# Designing a minibinder for the hydrolase TatD

The target is the hydrolase TatD from Archaea.

Target sequence: METMIPVFDNHVHLQKKGENVNAAKRYERKGGKILNICNIPGEFRPSIDYFEEIYNETLSIADRVRKETSLTVLVTIGPYPVDALKSVEIIGKEKTEDLFLRATDYAGKLVQNGMAHAIGEIGRPHFNVDEDLWEFSNSLLEKQIAIAKDYDSPVILHTESATKETFMEISRMGEKVGFKRWKMIKHYSPPFILEEENYGIFPSIISSRDNIRQAIMKGTTFFMETDFLDDPMRRGAVMDIETVPKRYIMLQQEFPELFEKYVQDSKINILRIYGVEI

Starting minibinder: KKKKILFYLFSLFFRDDVPFILRFLDDEERRIFEAFAKAYDDGDDDKLEAFAKAYGDDDPDFLWLRRRR

Predicted starting complex, target first:
Amino acid sequence: METMIPVFDNHVHLQKKGENVNAAKRYERKGGKILNICNIPGEFRPSIDYFEEIYNETLSIADRVRKETSLTVLVTIGPYPVDALKSVEIIGKEKTEDLFLRATDYAGKLVQNGMAHAIGEIGRPHFNVDEDLWEFSNSLLEKQIAIAKDYDSPVILHTESATKETFMEISRMGEKVGFKRWKMIKHYSPPFILEEENYGIFPSIISSRDNIRQAIMKGTTFFMETDFLDDPMRRGAVMDIETVPKRYIMLQQEFPELFEKYVQDSKINILRIYGVEI
Amino acid sequence: KKKKILFYLFSLFFRDDVPFILRFLDDEERRIFEAFAKAYDDGDDDKLEAFAKAYGDDDPDFLWLRRRR
């Protein structure tokens, strides 16, 4: 056990119609050990049933991966911020807020009973919206963070391309309700791993070589991710699921002493954030 | 800034409802998005690499930067 490197990709979207379990097997073959599988929005309907279907599909994929590989599988489920904008157009702001808070609470119950490990993606639009929708999105996010606090659940954050201001604003939302900022995880993060850069929010870094080199030279308080989408018809600005294992090899070769510290600190961080012992 | 935000939007292009998102873009943002989508559909690797450099990270392990074979 002590010789095993716990290779962890913190953010993938496996799909029933994609490679699905075969992508997880590729990851395992390349040295992957721990994988966080995150839900993906479907064809939106303004009903709690939509969220039940989305969450259950992700849970089902995770169960298959556990049965067919030796991976440790974490699950992230929650209501996607862009779906809230679609919902507002159909049922208005008040009913959308009620629906999305109920969907967040449902995800919290799944974390509480051990079926999921984090609530997410929650957050705000990654594109420009008018001030009215921006205020609505931020107000909803604050209330979702309060729900996650009550469950002592990590949150996985979706935002615009993150700046230090992005981190500061959302960290202040967590502070208002006493949220453990190291359980607020910024998905698709640049290498802003210093306290003065991220205001206590935990960065999950999109794992380009440049990002990972910049991060390790500053410290070890980060996760790596690919944001792998699992759609063979479309190649997005996401990385192939085999990438994070490559970054572990790169760090081992280029920064062996820092790599040893990163491995130990990652085990500590996985445990205190997700409650999973590696 | 605005170009960096648009690159992030394009990185999520393929998982989000494109017609819905396009309704929120101004004319310049839409023009940039459509140029990216055309370069992607055409398999124009040089333009895609130029987009990655101008708007974000050009690491060849990004799926959209892999040469089609």
């Amino acid at each position: 056990m002590e010789t095993m490197i716990p290779v962890f990709d913190n953010h993938v979207h496996l799909q029933k119609k994609g490679e699905n379990v075969n992508a997880a097997k590729r990851y395992e073959r390349k040295g992957g050990k721990i994988l966080n599988i995150c839900n993906i929005p479907g064809e939106f309907r303004p009903s709690i049933d939509y969220f039940e279907e989305i969450y259950n599909e992700t849970l089902s994929i995770a169960d298959r991966v556990r049965k067919e590989t030796s991976l440790t599988v974490l699950v992230t489920i929650g209501p996607y911020p862009v779906d809230a904008l679609k919902s507002v157009e159909i049922i208005g702001k008040e009913k959308t807020e009620d629906l999305f808070l109920r969907a967040t609470d449902y995800a919290g119950k799944l974390v509480q009973n051990g079926m999921a490990h984090a609530i997410g993606e929650i957050g705000r639009p990654h594109f420009n919206v008018d001030e009215d929708l921006w205020e609505f999105s931020n107000s909803l996010l604050e209330k979702q963070i309060a729900i996650a606090k009550d469950y002592d659940s990590p949150v996985i954050l979706h935002t615009e391309s993150a700046t230090k201001e992005t981190f500061m604003e959302i960290s202040r939302m967590g502070e208002k309700v006493g949220f453990k900022r190291w359980k607020m995880i910024k998905h698709y993060s640049p290498p802003f791993i210093l306290e003065e850069e991220n205001y206590g929010i935990f960065p999950s870094i999109i794992s380009s070589r440049d990002n990972i080199r910049q991060a390790i030279m500053k410290g070890t308080t980060f996760f790596m991710e690919t944001d792998f989408l699992d759609d063979p018809m479309r190649r997005g600005a996401v990385m192939d699921i085999e990438t994070v294992p490559k970054r572990y090899i790169m760090l081992q070769q280029e920064f062996p002493e820092l790599f040893e510290k990163y491995v130990q600190d990652s085990k500590i961080n996985i445990l205190r954030i997700y409650g999973v012992e590696i | 800034k605005k170009k960096k935000i648009l690159f992030y939007l394009f990185s999520l292009f393929f998982r989000d409802d494109v017609p819905f998102i396009l309704r929120f873009l101004d004319d310049e943002e839409r023009r940039i998005f459509e140029a990216f989508a055309k370069a992607y559909d055409d398999g124009d690797d040089d333009k895609l690499e130029a987009f990655a450099k101008a708007y974000g990270d050009d690491d060849p392990d990004f799926l959209w930067l892999r040469r089609r074979r």

All structures and binding effects here are computed estimates that only experiments could confirm.

## The first two helices and the loops

Mutant 1 changes the binder by p.Phe14Glu, p.Phe24Leu and p.Asp59Gln, and the model finds it far less likely to bind than the starting design. Originally, Phe14 rests against target Arg234 to Gly236, Phe24 covers target Phe127, Val129 and Leu133, and Asp59 forms salt bridges with target Arg209 and Arg247. The mutant gives up two rings and that charge pairing. It cannot be placed reliably on the target, so the individual costs are unknown.

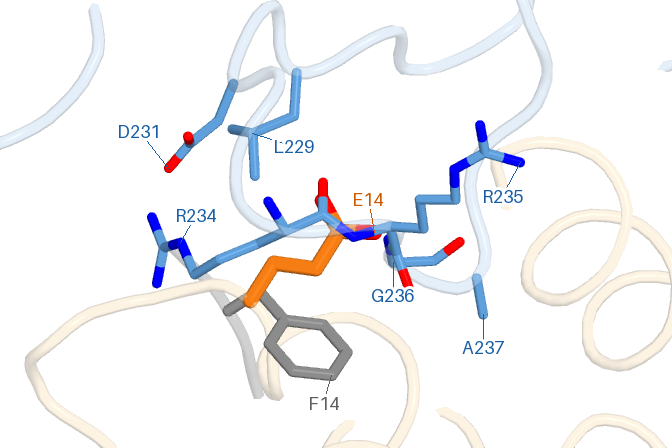
The substitution p.Phe14Glu is overlaid on the earlier pose near target Arg234 to Gly236, with the old side chain gray, the new one orange and target residues blue. These views use one predicted model apiece and draw its polar contacts as dashes; the discussion ignores those that don't recur across predictions.

Mutant 2, with p.Phe13Leu, p.Arg23Ile and p.Leu63Tyr, is also much less likely to bind by the model, and its position is uncertain. Binder Phe13 only grazes the target, but Arg23 makes a salt bridge to target Glu89 that isoleucine cannot. Binder Leu63 lies against target Phe228, Met239 and Asp240, where tyrosine may be too bulky.

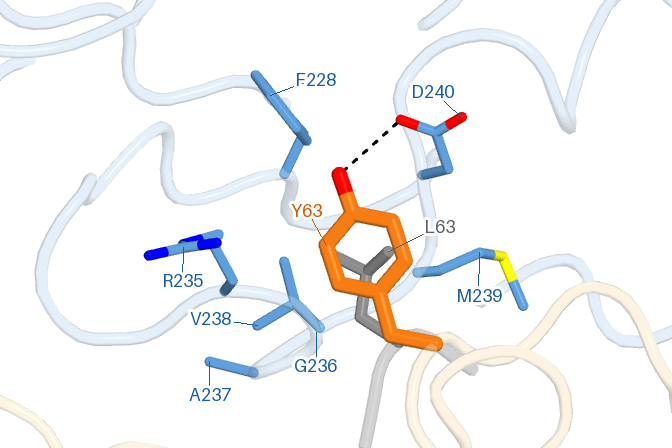
The substitution p.Leu63Tyr is shown with target Phe228, Val238, Met239 and Asp240.

Mutant 3 combines p.Tyr8Arg, p.Asp16Pro and p.Asp17Ala. Its predicted chance of binding falls steeply, and again no dependable pose emerges. It loses the Tyr8 ring lying on target Glu160, Ser161 and Tyr188, the hydrogen bonds from Asp16 to target Tyr80 and His126, and the salt bridge from Asp17 to target Lys86. Proline might also distort the second helix. The starting design remains the running best.

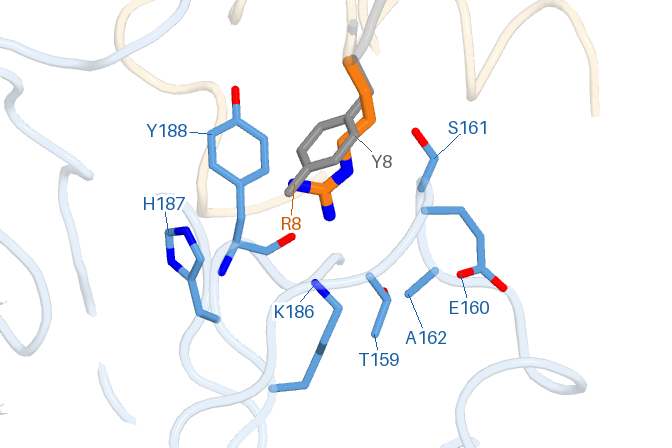
The substitution p.Tyr8Arg is overlaid on the earlier pose beside target Glu160, Ser161 and Tyr188.

Mutant 4 carries p.Ile5Glu, p.Phe14Trp and p.Ala37Ile and is more likely to bind, according to the model. Binder position 14, in the loop after the first helix, leaves the Arg234 stretch of the target and settles among target His13, Ile40, Pro41, Tyr80 and Leu229. These ringed and nonpolar neighbours plausibly suit an aromatic side chain. The backbones of binder Phe10 and Leu12 also gain hydrogen bonds to target Arg234 and His126, respectively. Binder Glu5 hardly reaches the target and Ile37 has no lasting contact, but neither is tested separately. All three substitutions enter the running best.

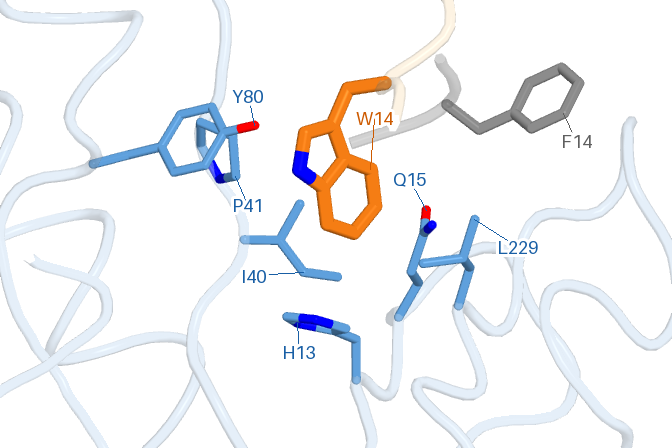
The substitution p.Phe14Trp is shown among target His13, Ile40, Pro41, Tyr80 and Leu229, with the old binder overlaid on the new pose.

## The second helix and nearby positions

With p.Phe20Leu and p.Phe24Tyr, mutant 5 is about as likely to bind as the running best in the model, and is not kept. Binder Leu20 retains target Leu85 and Lys86 but lacks phenylalanine's reach to Val82 and Glu89. Binder Tyr24 preserves the ring's contacts with target Phe127, Val129 and Leu133. This face of the second helix appears to tolerate conservative changes.

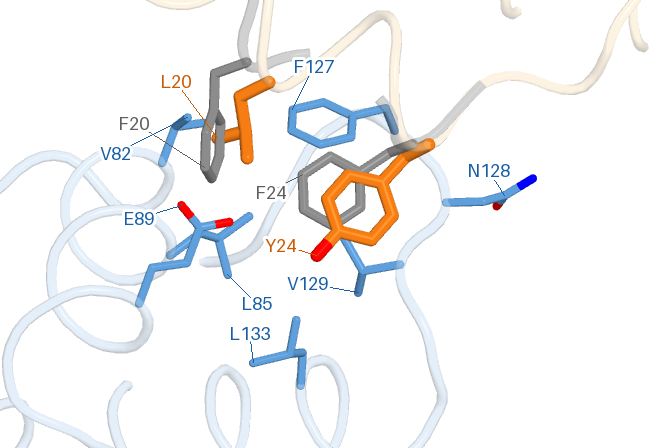
The substitutions p.Phe20Leu and p.Phe24Tyr are shown with target Val82, Leu85, Phe127, Val129 and Leu133.

Mutant 6 introduces p.Trp14Pro and p.Lys47Arg, leaving it less likely to bind by the model. Binder Pro14 vacates the pocket around target Ile40 and Tyr80 and merely brushes Arg234, while the backbone hydrogen bonds of binder Phe10 and Leu12 disappear. Position 47 has no stable contact in either form, so the small, rigid proline is the likelier cause.

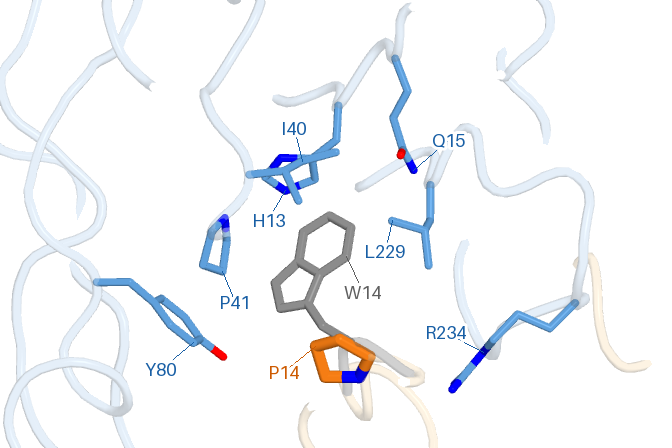
The substitution p.Trp14Pro is shown with target Ile40, Pro41, Tyr80 and Arg234.

For mutant 7, with p.Phe10Leu and p.Arg69Thr, the predicted likelihood of binding is essentially unchanged, and the running best stands. Binder Phe10 engages target Arg234 through its backbone, a contact that fades with leucine, and position 69 has no consistent partner. Neither original side chain seems to contribute much directly.

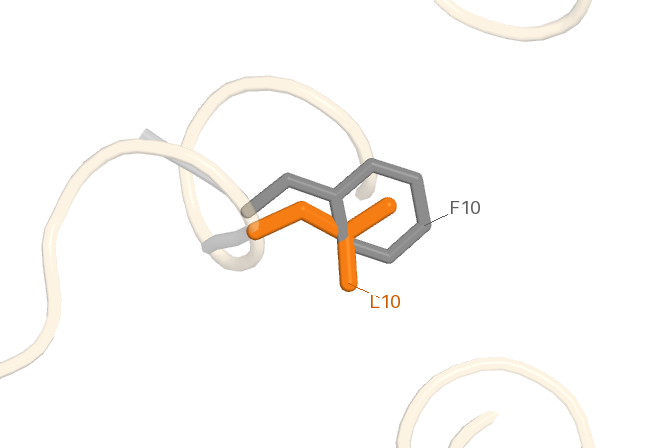
The substitution p.Phe10Leu is shown with no target residue close enough to draw.

Mutant 8 has p.Leu9Phe, p.Arg23Ala and p.Phe24Leu, and the model rates it less likely to bind. Binder Phe9 gains packing against target His126 and Phe127. However, Ala23 loses the salt bridge to target Glu89, and Leu24 retains only Phe127 of its three target partners. The losses along the second helix may outweigh the gain on the first.

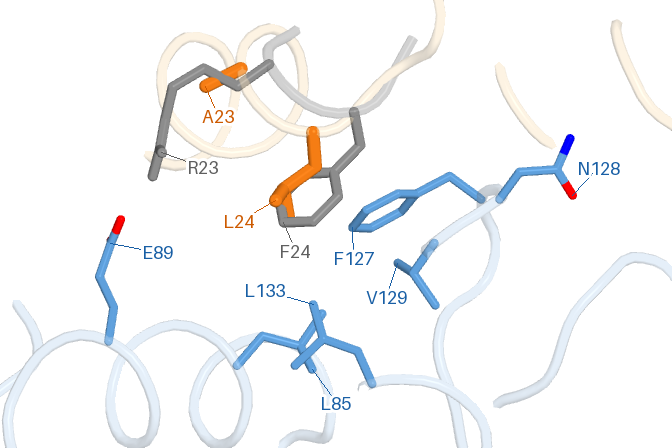
The substitutions p.Arg23Ala and p.Phe24Leu are shown with target Glu89, Phe127, Val129 and Leu133.

## Around target His126 and Tyr188

Mutant 9, bearing p.Leu12Val, p.Phe24Ser and p.Asp59Thr, is roughly level with the running best in its modelled chance of binding, and is set aside. Binder Val12 keeps the backbone hydrogen bond to target His126 and packs against both His126 and Tyr188. Ser24 touches target Phe127 and Asn128, while Thr59 loses its salt bridges. New contacts, including a hydrogen bond from binder Asp17 to target Tyr80, may compensate. Neither a ring at 24 nor an acid at 59 appears indispensable.

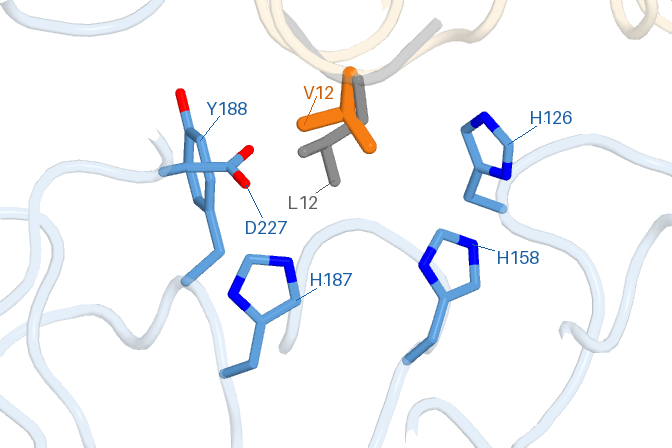
The substitution p.Leu12Val is shown beside target His126, His187 and Tyr188.

The substitutions p.Ser11Asn, p.Leu12Asn and p.Tyr40Phe make mutant 10 neither more nor less likely to bind by the model, and are not adopted. Both asparagines lie against target Tyr188, but Asn11 lacks serine's hydrogen bond to it. Binder Asn12 keeps the backbone bond to target His126, suggesting that leucine's hydrophobicity is not needed here. In the third helix, Phe40 shifts from target Met233 and Arg234 to Arg234 through Gly236.

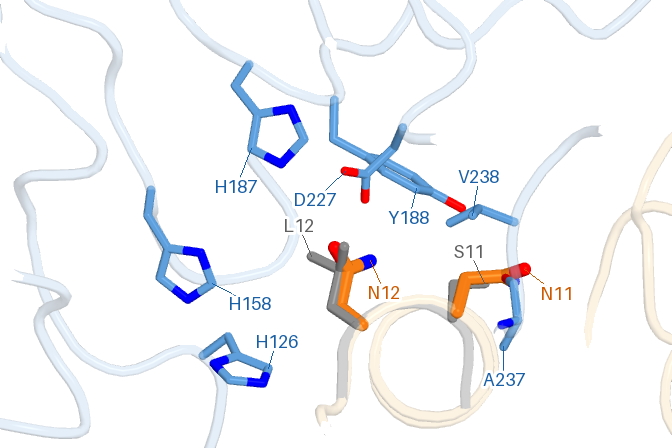
The substitutions p.Ser11Asn and p.Leu12Asn are shown with target His126, Tyr188 and Val238.

Mutant 11 combines p.Asp17Thr, p.Phe24Thr and p.Leu25Tyr and is predicted to be far less likely to bind. Binder Thr24 and Tyr25 both hydrogen bond to the backbone of target Asn128, but Thr17 trades the salt bridge with target Lys86 for contact with Phe127. Binder Leu12 also loses target Tyr188. Because serine is tolerated at 24 in mutant 9, losing that ring alone is an unconvincing explanation. The missing charge pair or the bulk of Tyr25 may matter more.

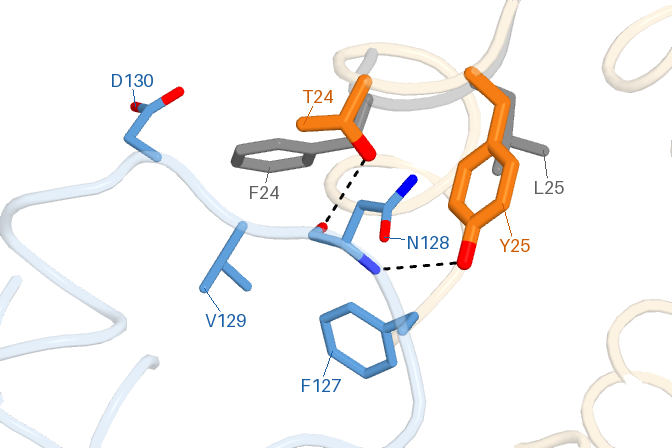
The substitutions p.Phe24Thr and p.Leu25Tyr are shown near target Phe127, Asn128 and Val129, with the old binder overlaid on the new pose.

Mutant 12 pairs p.Lys1Met with p.Ser11Asn, and the model judges it more likely to bind. Binder Met1 packs against target Phe127, where lysine has no lasting contact. This time Asn11 keeps the hydrogen bond to target Tyr188, reaches Val238 and bonds through its backbone to Arg234. Both changes may help, although mutant 10 shows that Asn11 does not guarantee a gain. Mutant 12 becomes the running best.

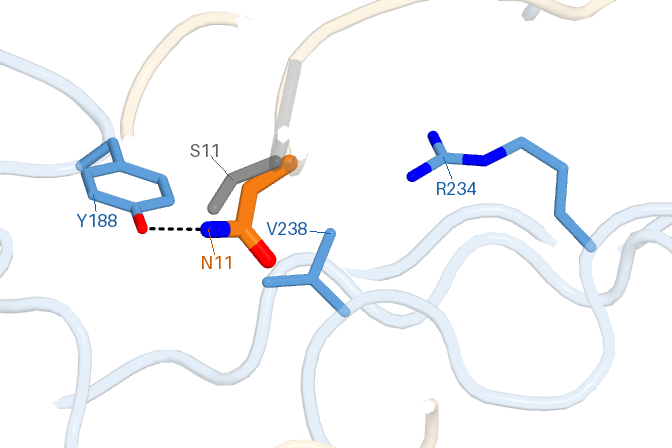
The substitution p.Ser11Asn is shown with target Tyr188, Arg234 and Val238.

Mutant 13, with p.Asn11Ser, p.Leu12Asn and p.Trp14Phe, shows little change in its computed likelihood of binding and is not retained. Binder Ser11 still hydrogen bonds to target Tyr188, though it loses Val238 and Arg234, and Asn12 preserves leucine's contacts. Binder Phe14 touches the same pocket residues as tryptophan, suggesting that either aromatic ring serves in this pose.

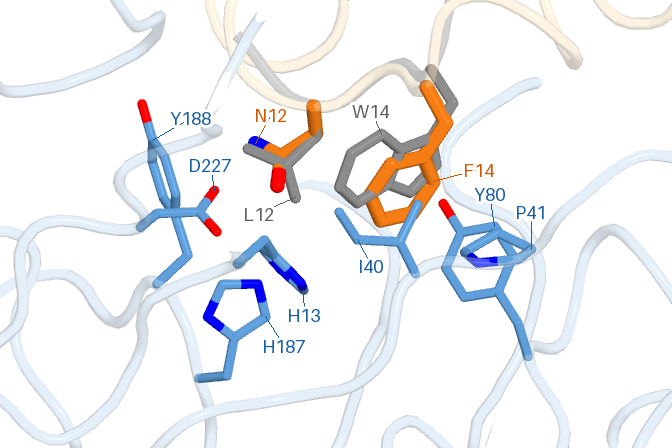
The substitutions p.Trp14Phe and p.Leu12Asn are shown with target His13, Ile40, Tyr80 and Tyr188.

Mutant 14 takes p.Leu12Asn together with p.Phe13Thr and is more likely to bind, by the model. Binder Asn12 adds a backbone hydrogen bond to target Tyr80 and packing against His126. Thr13 gives up phenylalanine's packing on target Arg234 but keeps the backbone bond to it and gains a hydrogen bond to His126. Since Asn12 also appears in two neutral mutants, the benefit may come from the threonine hydroxyl or from the pair. Both are carried into the running best.

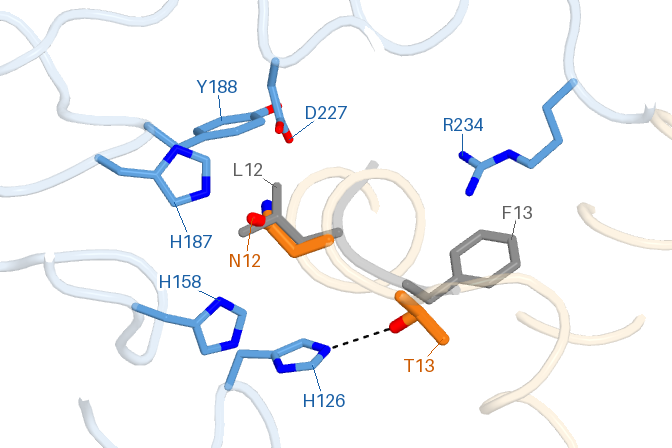
The substitutions p.Leu12Asn and p.Phe13Thr are shown with target His126, Tyr188 and Arg234.

## The acidic loop and the basic patch

Mutant 15 carries p.Phe20Tyr, p.Phe24Leu and p.Asp59Arg, and the model makes it much less likely to bind. Binder Tyr20 loses target Val82 and Lys86 while gaining Phe127, and Leu24 loses target Val129. Arg59 replaces an acid paired with target Arg209 and Arg247, so repulsion is plausible. The pose shifts: binder Asp57 parts from target Ser208, and binder Asp61 from target Thr243 and Lys246.

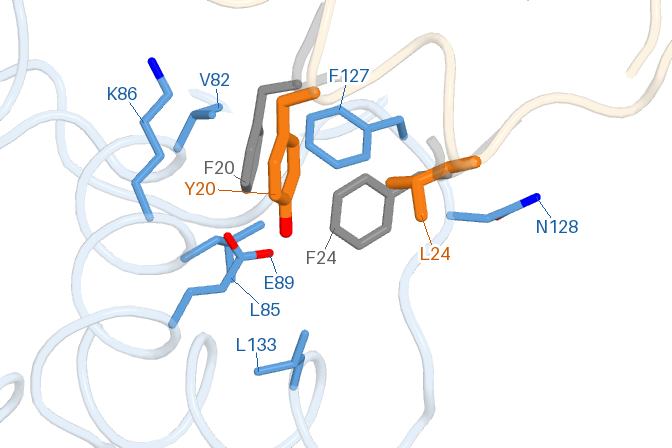
The substitutions p.Phe20Tyr and p.Phe24Leu are shown with target Val82, Leu85, Lys86 and Phe127.

With p.Glu29Val and p.Asp59Val, mutant 16 is about equally likely to bind in the model and is not kept. Binder Glu29 only skims target Asn128, so little is lost there. Val59 forfeits both salt bridges, and Asp57 and Asp61 lose the same contacts as in mutant 15. The contacts do not explain why this costs so little. With mutant 9, it suggests that small neutral residues are acceptable at 59.

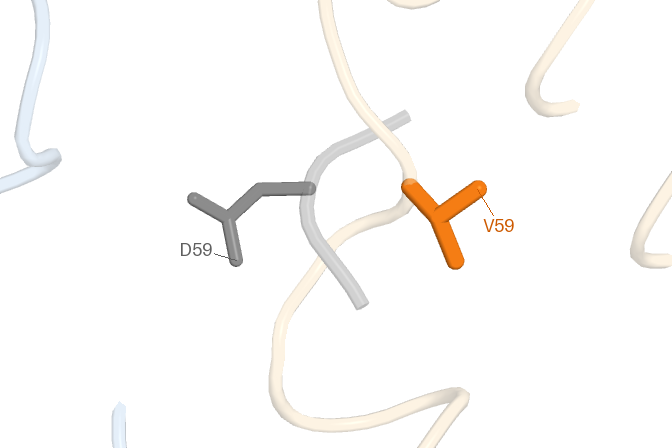
The substitution p.Asp59Val is shown with the old binder overlaid on the new pose and no target residue close enough to draw.

## What the predictions favor

Mutant 14 is the best design overall. It has a confidently modelled interface and is predicted to be far more likely to bind than the starting design. It accumulates p.Lys1Met, p.Ile5Glu, p.Ser11Asn, p.Leu12Asn, p.Phe13Thr, p.Phe14Trp and p.Ala37Ile.

Final sequence: MKKKELFYLFNNTWRDDVPFILRFLDDEERRIFEAFIKAYDDGDDDKLEAFAKAYGDDDPDFLWLRRRR

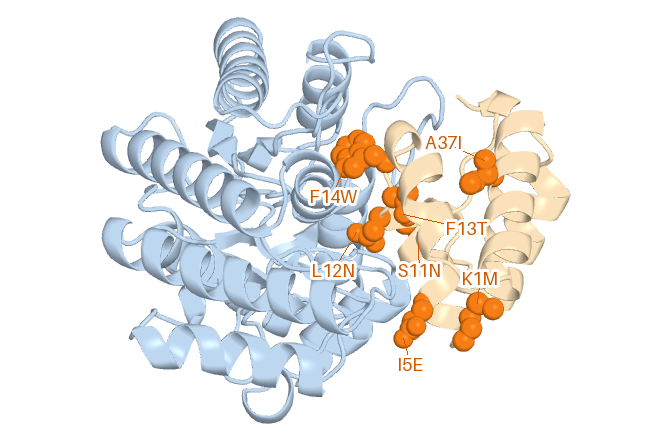
The whole final complex shows the target in pale blue and the binder in pale orange, with side chains that differ from the start as orange spheres.

The predictions favor an aromatic residue, tryptophan or phenylalanine, at binder position 14, filling the pocket lined by target His13, Ile40, Pro41, Tyr80 and Leu229. Just before it, they favor compact polar residues at 11 to 13, whose side chains and backbone hydrogen bond to target Tyr188, His126, Tyr80 and Arg234. Binder Tyr8 adds a ring against target Tyr188 and hydrogen bonds to Thr159 and Lys186.

Along the second helix, the favored pattern is nonpolar packing at 20, 21 and 24 against target Val82, Leu85, Phe127 and Val129, with some latitude in side chain. Binder Asp17 and Arg23 complement target Lys86 and Glu89, and every mutant lacking either fares worse in the model. In the C-terminal loop, binder Asp59 and Asp61 face target Arg209, Lys246 and Arg247, although 59 can be small and neutral. Binder Phe62 and Trp64 cover the surface around target Val238.

The predictions discourage proline or glutamate at 14, leucine at 24, and arginine or glutamine at 59. Each appears only alongside other substitutions, so these cautions remain inferences.